# Mutations in a minibinder against a bacterial DUF4242 domain-containing protein

Target sequence: MPRYVVERDLPDAGKLSSSDLQGISQKSCDVLEQLGPKVQWVESYVTDDKVYCVYISPDETLIRKHAELGEFPVTSIKEVKTIIDPTTAE

Starting binder sequence: SMSLRELIREYIEVAEEYVKIARSRSEEAKKRRKELKARLDELSEEIYEKMVEEGMSVKERHKYDPRAAFGDGPALLYKRAIARLKKYLA

Modelled complex:
Amino acid sequence: MPRYVVERDLPDAGKLSSSDLQGISQKSCDVLEQLGPKVQWVESYVTDDKVYCVYISPDETLIRKHAELGEFPVTSIKEVKTIIDPTTAE
Amino acid sequence: SMSLRELIREYIEVAEEYVKIARSRSEEAKKRRKELKARLDELSEEIYEKMVEEGMSVKERHKYDPRAAFGDGPALLYKRAIARLKKYLA
């Protein structure tokens, strides 16, 4: 099942409180329950003005539908072709 | 058919073998890792389907799903997946 990285422009994302992040996360989970189990949210990385989200999905259509229903911005969606780490050098 | 707990036990066994040989450079080990990875991919799909069938929520599936493990390379990823699945069995 492919992995995707979704880039989202979200001004002041790094200033969101724990309560704000909990609410955003709950909205994401509610939408995922509505869409069914084929799209899976793995984790997100919140930076100053951007959020990078990792999904497992059969294609990007469900990821775009998740963003539409949750009203989450989408700047780009990229399929992960391979994963590398320090052990790749061995 | 295998129960969720039986699938999880098999996943752990196969993943532990992968980790044991993860650093070997022999052609035999490379071939075996490909076989083990293919089996782990299959088991992870079956485990996820079983979690859905048992009515586990998005949050509950995330806690234990080996596909939600994120790591710096296959060996660390499978170590983290094993840890998540062992929490379910406990």
């Amino acid at each position: 099942m492919p992995r995707y990285v979704v880039e989202r422009d979200l001004p002041d994302a790094g200033k969101l409180s724990s309560s704000d992040l909990q609410g955003i996360s709950q909205k994401s989970c509610d939408v995922l329950e509505q869409l069914g189990p084929k799209v899976q949210w793995v984790e997100s990385y919140v930076t100053d003005d951007k959020v990078y989200c990792v999904y497992i999905s059969p294609d990007e259509t469900l990821i775009r539908k998740h963003a539409e229903l949750g009203e989450f911005p989408v700047t780009s969606i990229k399929e992960v072709k391979t994963i590398i780490d320090p052990t790749t050098a061995e | 058919s295998m129960s969720l707990r039986e699938l999880i036990r098999e996943y752990i066994e196969v993943a532990e073998e992968y980790v044991k040989i993860a650093r070997s450079r022999s052609e035999e080990a490379k071939k075996r890792r490909k076989e083990l990875k293919a089996r782990l991919d299959e088991l992870s799909e079956e485990i996820y389907e079983k979690m859905v069938e048992e009515g586990m929520s998005v949050k509950e599936r995330h806690k234990y799903d080996p596909r939600a493990a994120f790591g710096d390379g296959p060996a660390l990823l499978y170590k983290r997946a094993i840890a998540r699945l062992k929490k379910y069995l406990a």

All structures here are modelled, and every effect on binding is a prediction drawn from them, not a measurement.

## 1. V58P/D72V/L85S

Consider V58P/D72V/L85S, which is predicted to hurt binding. Binder Val58, in helix 3, rests against target Leu32 and Glu33 and hydrogen-bonds to Glu33 through its backbone. Proline lacks an amide hydrogen and could disrupt that bond. Binder Asp72 only grazes the target and Leu85 makes no lasting contact, but the variant cannot be placed reliably, so the cause is uncertain.

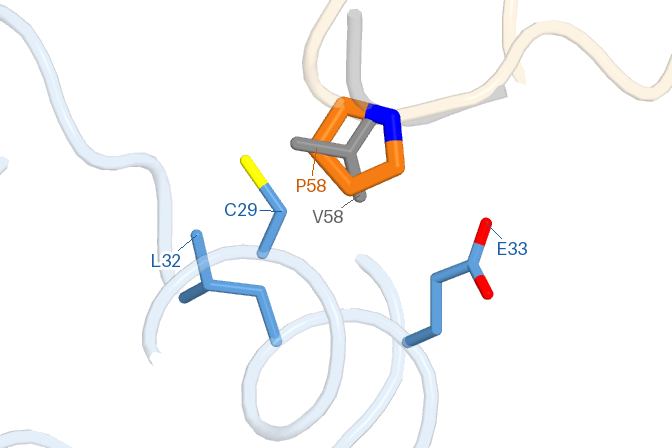
V58P is shown near target Cys29, Leu32 and Glu33, with the old side chain gray, the new one orange and target residues blue. Here and below, any dashes link polar atoms that lie close in one sampled model; the discussion ignores those that don't recur across predictions.

## 2. V58F/H62V/F70Y

Modelled engagement of the target by V58F/H62V/F70Y wanes. In the working design, binder Val58 lies against target Leu32 and Glu33, His62 against target Val42, and Phe70 against target Glu43. No dependable pose emerges for the variant. Phenylalanine may crowd the first site or valine may underfill the second, while tyrosine adds a hydroxyl at the third.

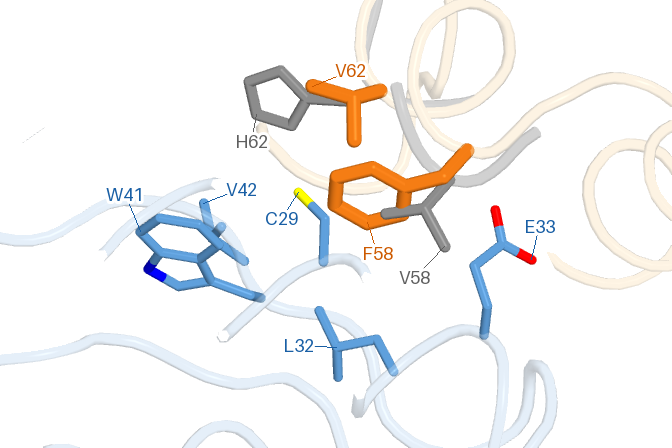
V58F and H62V, laid onto the earlier design's pose, appear with target Cys29, Leu32, Glu33, Trp41 and Val42.

## 3. Y48F/R67E/A69Y

For Y48F/R67E/A69Y, the predicted call is worse. Binder Tyr48 hydrogen-bonds to the backbone of target Pro37, presumably through the hydroxyl that phenylalanine lacks. Binder Arg67 bonds to target Arg3 and Gln40 and leans on Ile56, and glutamate reverses its charge. Binder Ala69, which skims target Arg3, becomes much bulkier. The variant's placement is unresolved, and any of these could contribute.

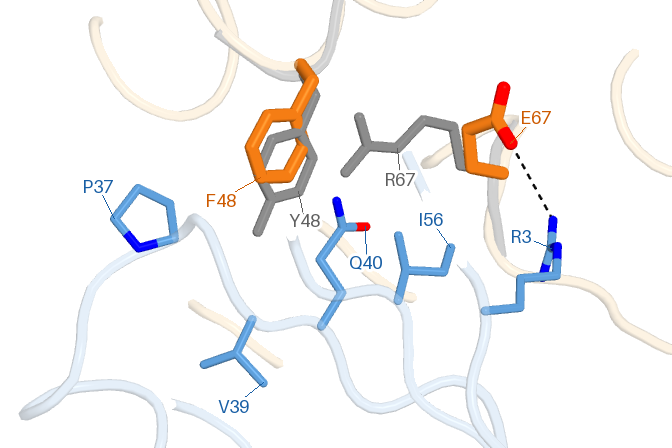
R67E and Y48F are drawn with target Arg3, Pro37, Val39, Gln40 and Ile56.

## 4. Y78I

The Y78I variant's predicted affinity probably rises above that of the working design. Neither side chain at this helix 5 position keeps contact with the target, but binder Pro74 gains packing against target Ile83. Isoleucine may act indirectly, by changing how the helix and preceding loop settle. Y78I is carried forward.

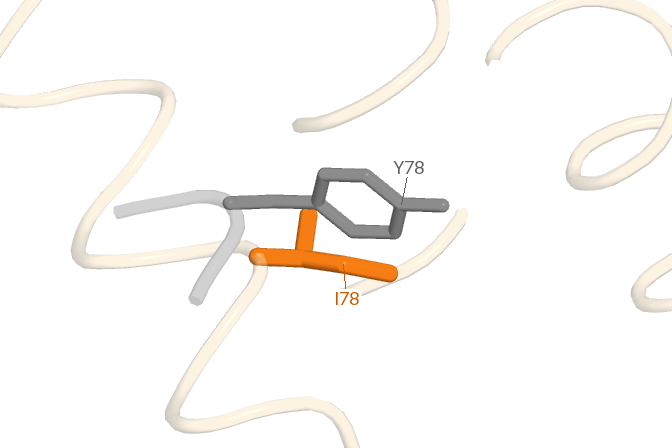
Y78I is shown with no target residue close enough to draw.

## 5. P74L

P74L is expected to weaken binding. Binder Pro74, in the loop before helix 5, fits against target Ile83, Ile84 and Asp85, whereas leucine reaches only Ile83. A larger hydrophobic side chain may be a poor neighbour for the charged Asp85.

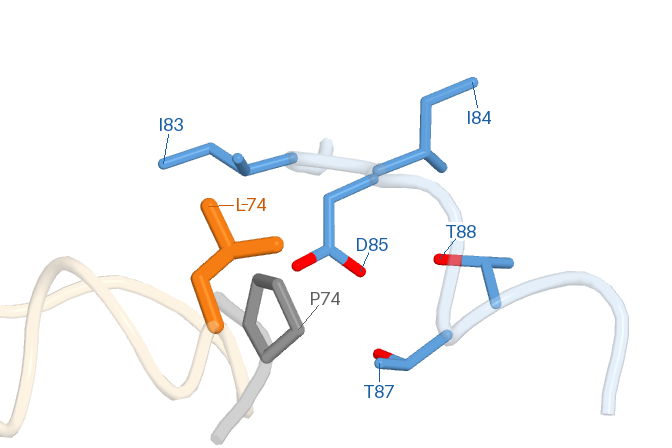
P74L is shown beside target Ile83, Ile84, Asp85, Thr87 and Thr88.

## 6. S57K/R61W/A75Q

With S57K/R61W/A75Q, predicted engagement declines. Binder Ser57, Arg61 and Ala75 just brush target Glu33, Pro37 and Thr87, respectively. Each replacement is bulkier and might crowd the edge of the interface, but no trustworthy pose is available to test this.

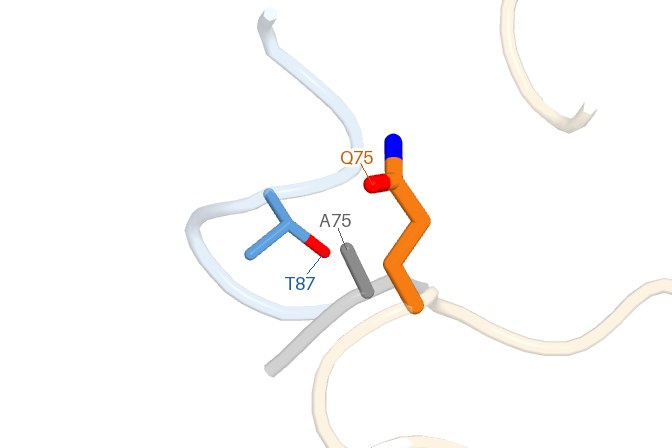
A75Q is drawn with target Thr87.

## 7. V52A

The computed verdict on V52A is better. Alanine in binder helix 2 keeps valine's contact with target Pro37. Binder Glu49 and Arg61 gain salt bridges to target Lys38 and Glu33, and binder Glu45 meets target Met1. Binder Tyr48 loses its hydrogen bond to Pro37, and His62 its contact with target Val42. The smaller side chain may let the binder reseat and bring opposite charges together. V52A is retained.

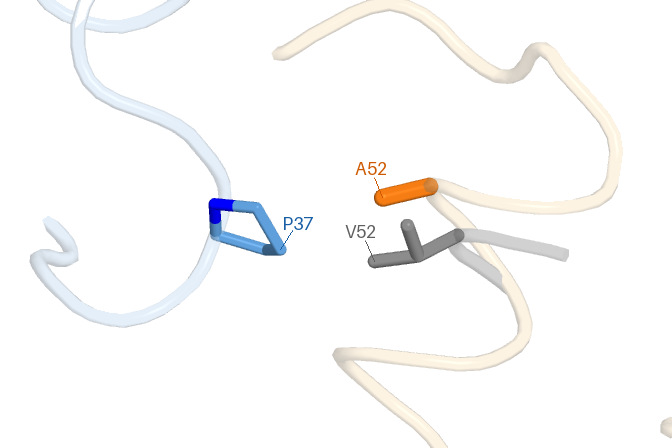
V52A is shown next to target Pro37.

## 8. A90S

The A90S variant's modelled affinity probably stays level with that of the working design. The binder's last residue has no persistent target contact as alanine or serine, so the added hydroxyl apparently finds no partner there. Ala90 stays.

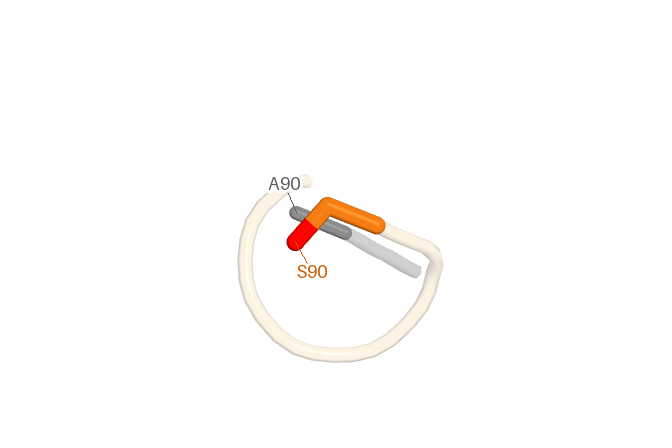
A90S is shown with no target residue within drawing range.

## 9. R23A/S57N/P74G

Next is R23A/S57N/P74G, predicted to leave binding about the same. Binder position 23 loses a faint contact with target Glu90, and position 57 still only grazes target Glu33. Binder Gly74 skims target Asp85 and Thr87, where proline rested on Asp85. The binder's Arg61 salt bridge to Glu33 and its Phe70 contact with target Ile83 also disappear, suggesting that neither is essential. The mutations are not kept.

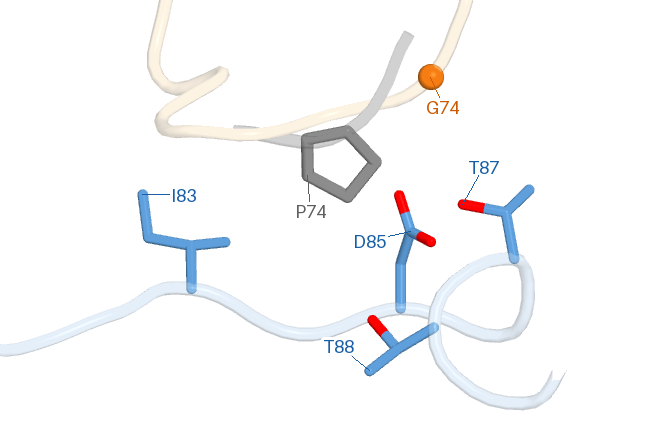
P74G appears with target Ile83, Asp85, Thr87 and Thr88.

## 10. P74R/L76A/R84K

Computed engagement by P74R/L76A/R84K intensifies. Where proline simply rested on target Asp85, binder Arg74 forms a salt bridge with it and hydrogen-bonds to the backbone of target Ile83. Binder Ala76 gives up leucine's slight contact with Asp85, and position 84 remains off the interface. Binder Phe70 leaves Ile83 and gains a backbone bond to target Arg3, while binder Asp72 bonds to the Ile83 backbone. Charge pairing is a plausible explanation, though this step does not isolate it. All three mutations are adopted.

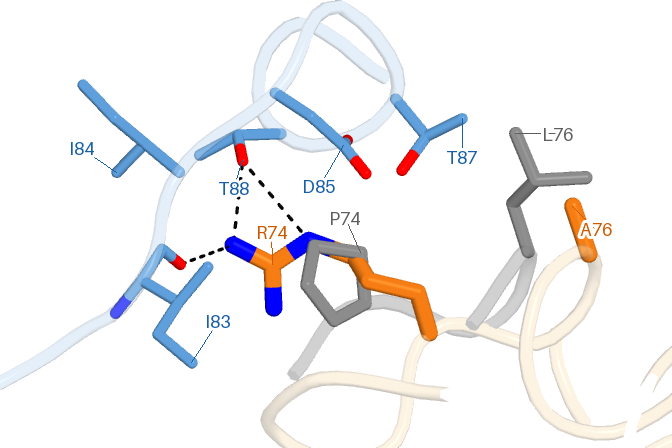
P74R and L76A are drawn with target Ile83, Ile84, Asp85, Thr87 and Thr88.

## 11. V58P/R74A/L77E

For V58P/R74A/L77E, the prediction is far worse. Alanine cannot reproduce binder Arg74's bonds to target Ile83 and Asp85, and proline threatens binder Val58's backbone bond to target Glu33. Binder Leu77 has no regular target contact, although a charge there might disturb helix 5. The model finds no convincing pose, perhaps because two separate anchors are altered at once.

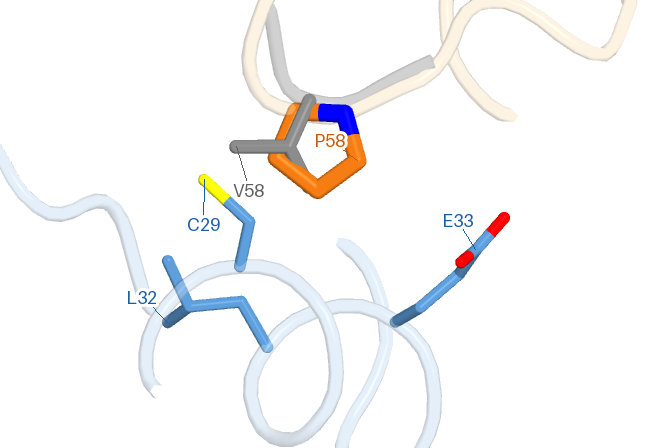
V58P is shown against target Cys29, Leu32 and Glu33.

## 12. E45D/V58P/R74A

The E45D/V58P/R74A variant's predicted affinity probably sinks far below that of the working design. Binder Glu45 lies against target Met1 and bonds to its backbone, which the shorter aspartate may not reach. The pose is again undetermined. Sharing V58P and R74A with step 11 casts suspicion on that pair without separating their effects.

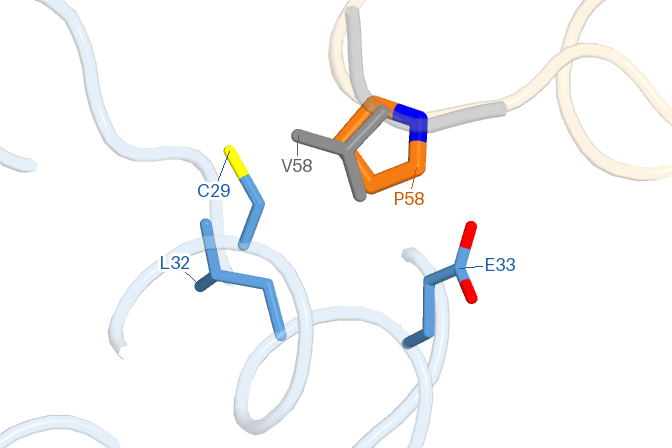
V58P is drawn with target Cys29, Leu32 and Glu33.

## 13. Y11F

Y11F makes no appreciable difference to predicted binding. It removes a hydroxyl in binder helix 1, off the interface. Bonds from binder Phe70 to target Arg3 and from binder Asp72 to target Ile83 vanish at little apparent cost. The working design is unchanged.

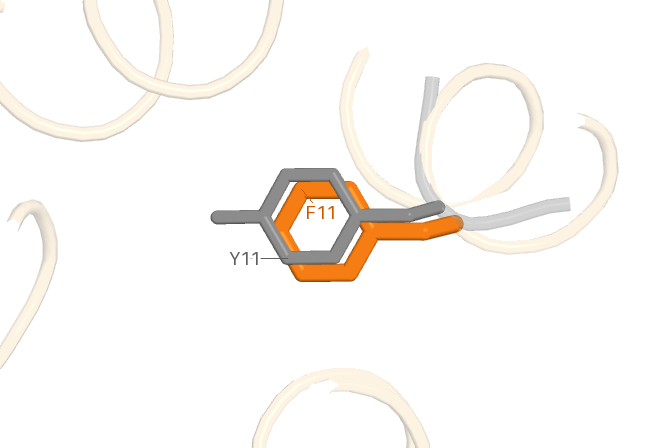
Y11F is shown with no target residue near enough to include.

## 14. R67Q

Modelled engagement by R67Q persists essentially unchanged. Glutamine in binder helix 4 keeps the hydrogen bond to target Gln40, but loses arginine's packing against Gln40 and Ile56 and the backbone bond to target Arg3. Binder Asp72 also releases target Ile83. Hydrogen bonding may therefore matter more here than positive charge. Arg67 stays.

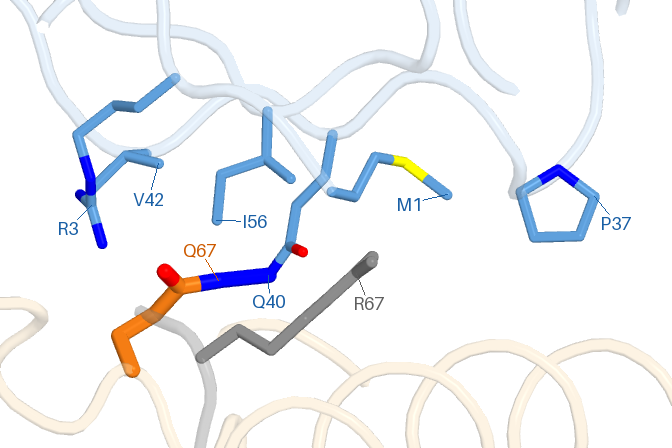
R67Q appears with target Met1, Arg3, Pro37, Gln40, Val42 and Ile56.

## 15. Y11F/D41E/L85T

For Y11F/D41E/L85T, the computed call is far better. These positions, in binder helices 1, 2 and 5, make no sustained target contact before or after. Binder Arg67 gains a bond to the backbone of target Pro37, and binder Ala68 meets target Val42. Ala68 also takes over backbone bonding to target Arg3 from binder Arg67 and Phe70, while binder Asp72 loses its bond to target Ile83.

The mutations may shift helix 4 indirectly, but the contacts do not explain so large a gain. Y11F alone was neutral, which points to the other mutations or to the combination. All three are carried forward.

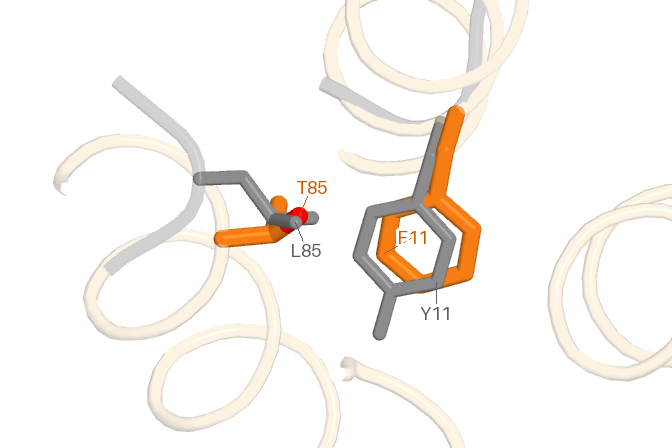
Y11F and L85T are shown with no target residue close enough to draw.

## 16. R74L

The R74L variant's expected affinity probably falls far below that of the working design. Binder Arg74 pairs with target Asp85 and hydrogen-bonds to target Thr87 and the Ile83 backbone. Leucine offers only packing against Ile83, Ile84 and Asp85, and binder Ala76 loses touch with Thr87. New contacts from binder Arg23, Phe70 and Leu77 to target Glu90, Arg3 and Ile83, respectively, do not compensate. This single mutation supports the inference that the site rewards arginine's charge and hydrogen bonds over hydrophobic bulk.

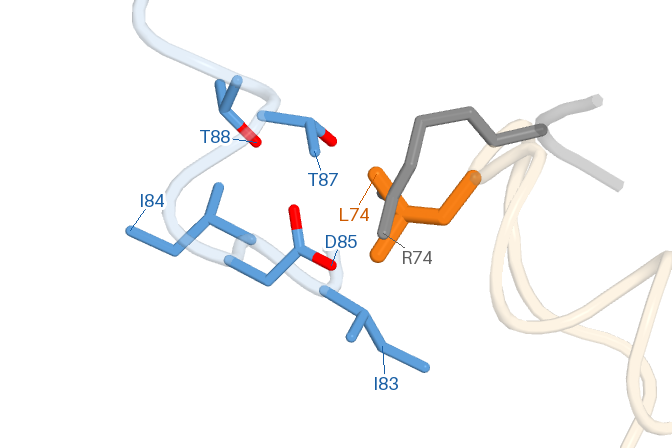
R74L is drawn with target Ile83, Ile84, Asp85, Thr87 and Thr88.

## Final design and target preferences

The best design comes from step 15 and carries Y11F/D41E/V52A/P74R/L76A/Y78I/R84K/L85T. It is predicted to bind far better than the start, with a confidently modelled interface.

Final binder sequence: SMSLRELIREFIEVAEEYVKIARSRSEEAKKRRKELKARLEELSEEIYEKMAEEGMSVKERHKYDPRAAFGDGRAALIKRAIAKTKKYLA

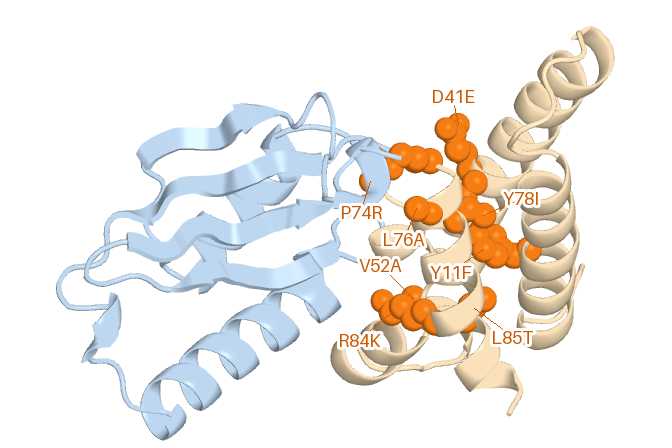
The final complex shows the target in pale blue, the binder in pale orange and side chains that differ from the start as orange spheres.

The predictions favor arginine at binder position 74, facing target Asp85, Thr87 and the Ile83 backbone. They favor small alanine at binder position 52, resting on target Pro37 alongside binder Tyr48 and Glu49. Binder position 67 appears to need a hydrogen-bonding partner for target Gln40, with arginine and glutamine comparable, while neighbouring Ala68 meets target Arg3 and Val42. In binder helix 3, the final model places Val58 against target Leu32 and Glu33, with Lys59 bonding to target Gln26 and Arg61 pairing with Glu33.

The predictions argue against leucine at binder position 74. They also disfavor variants with Pro58, Phe58, Glu67 or Ala74 in the binder, although these appear only in combinations. Positions off the interface deserve attention too, since Y78I and Y11F/D41E/L85T improve predicted binding without steadily touching the target.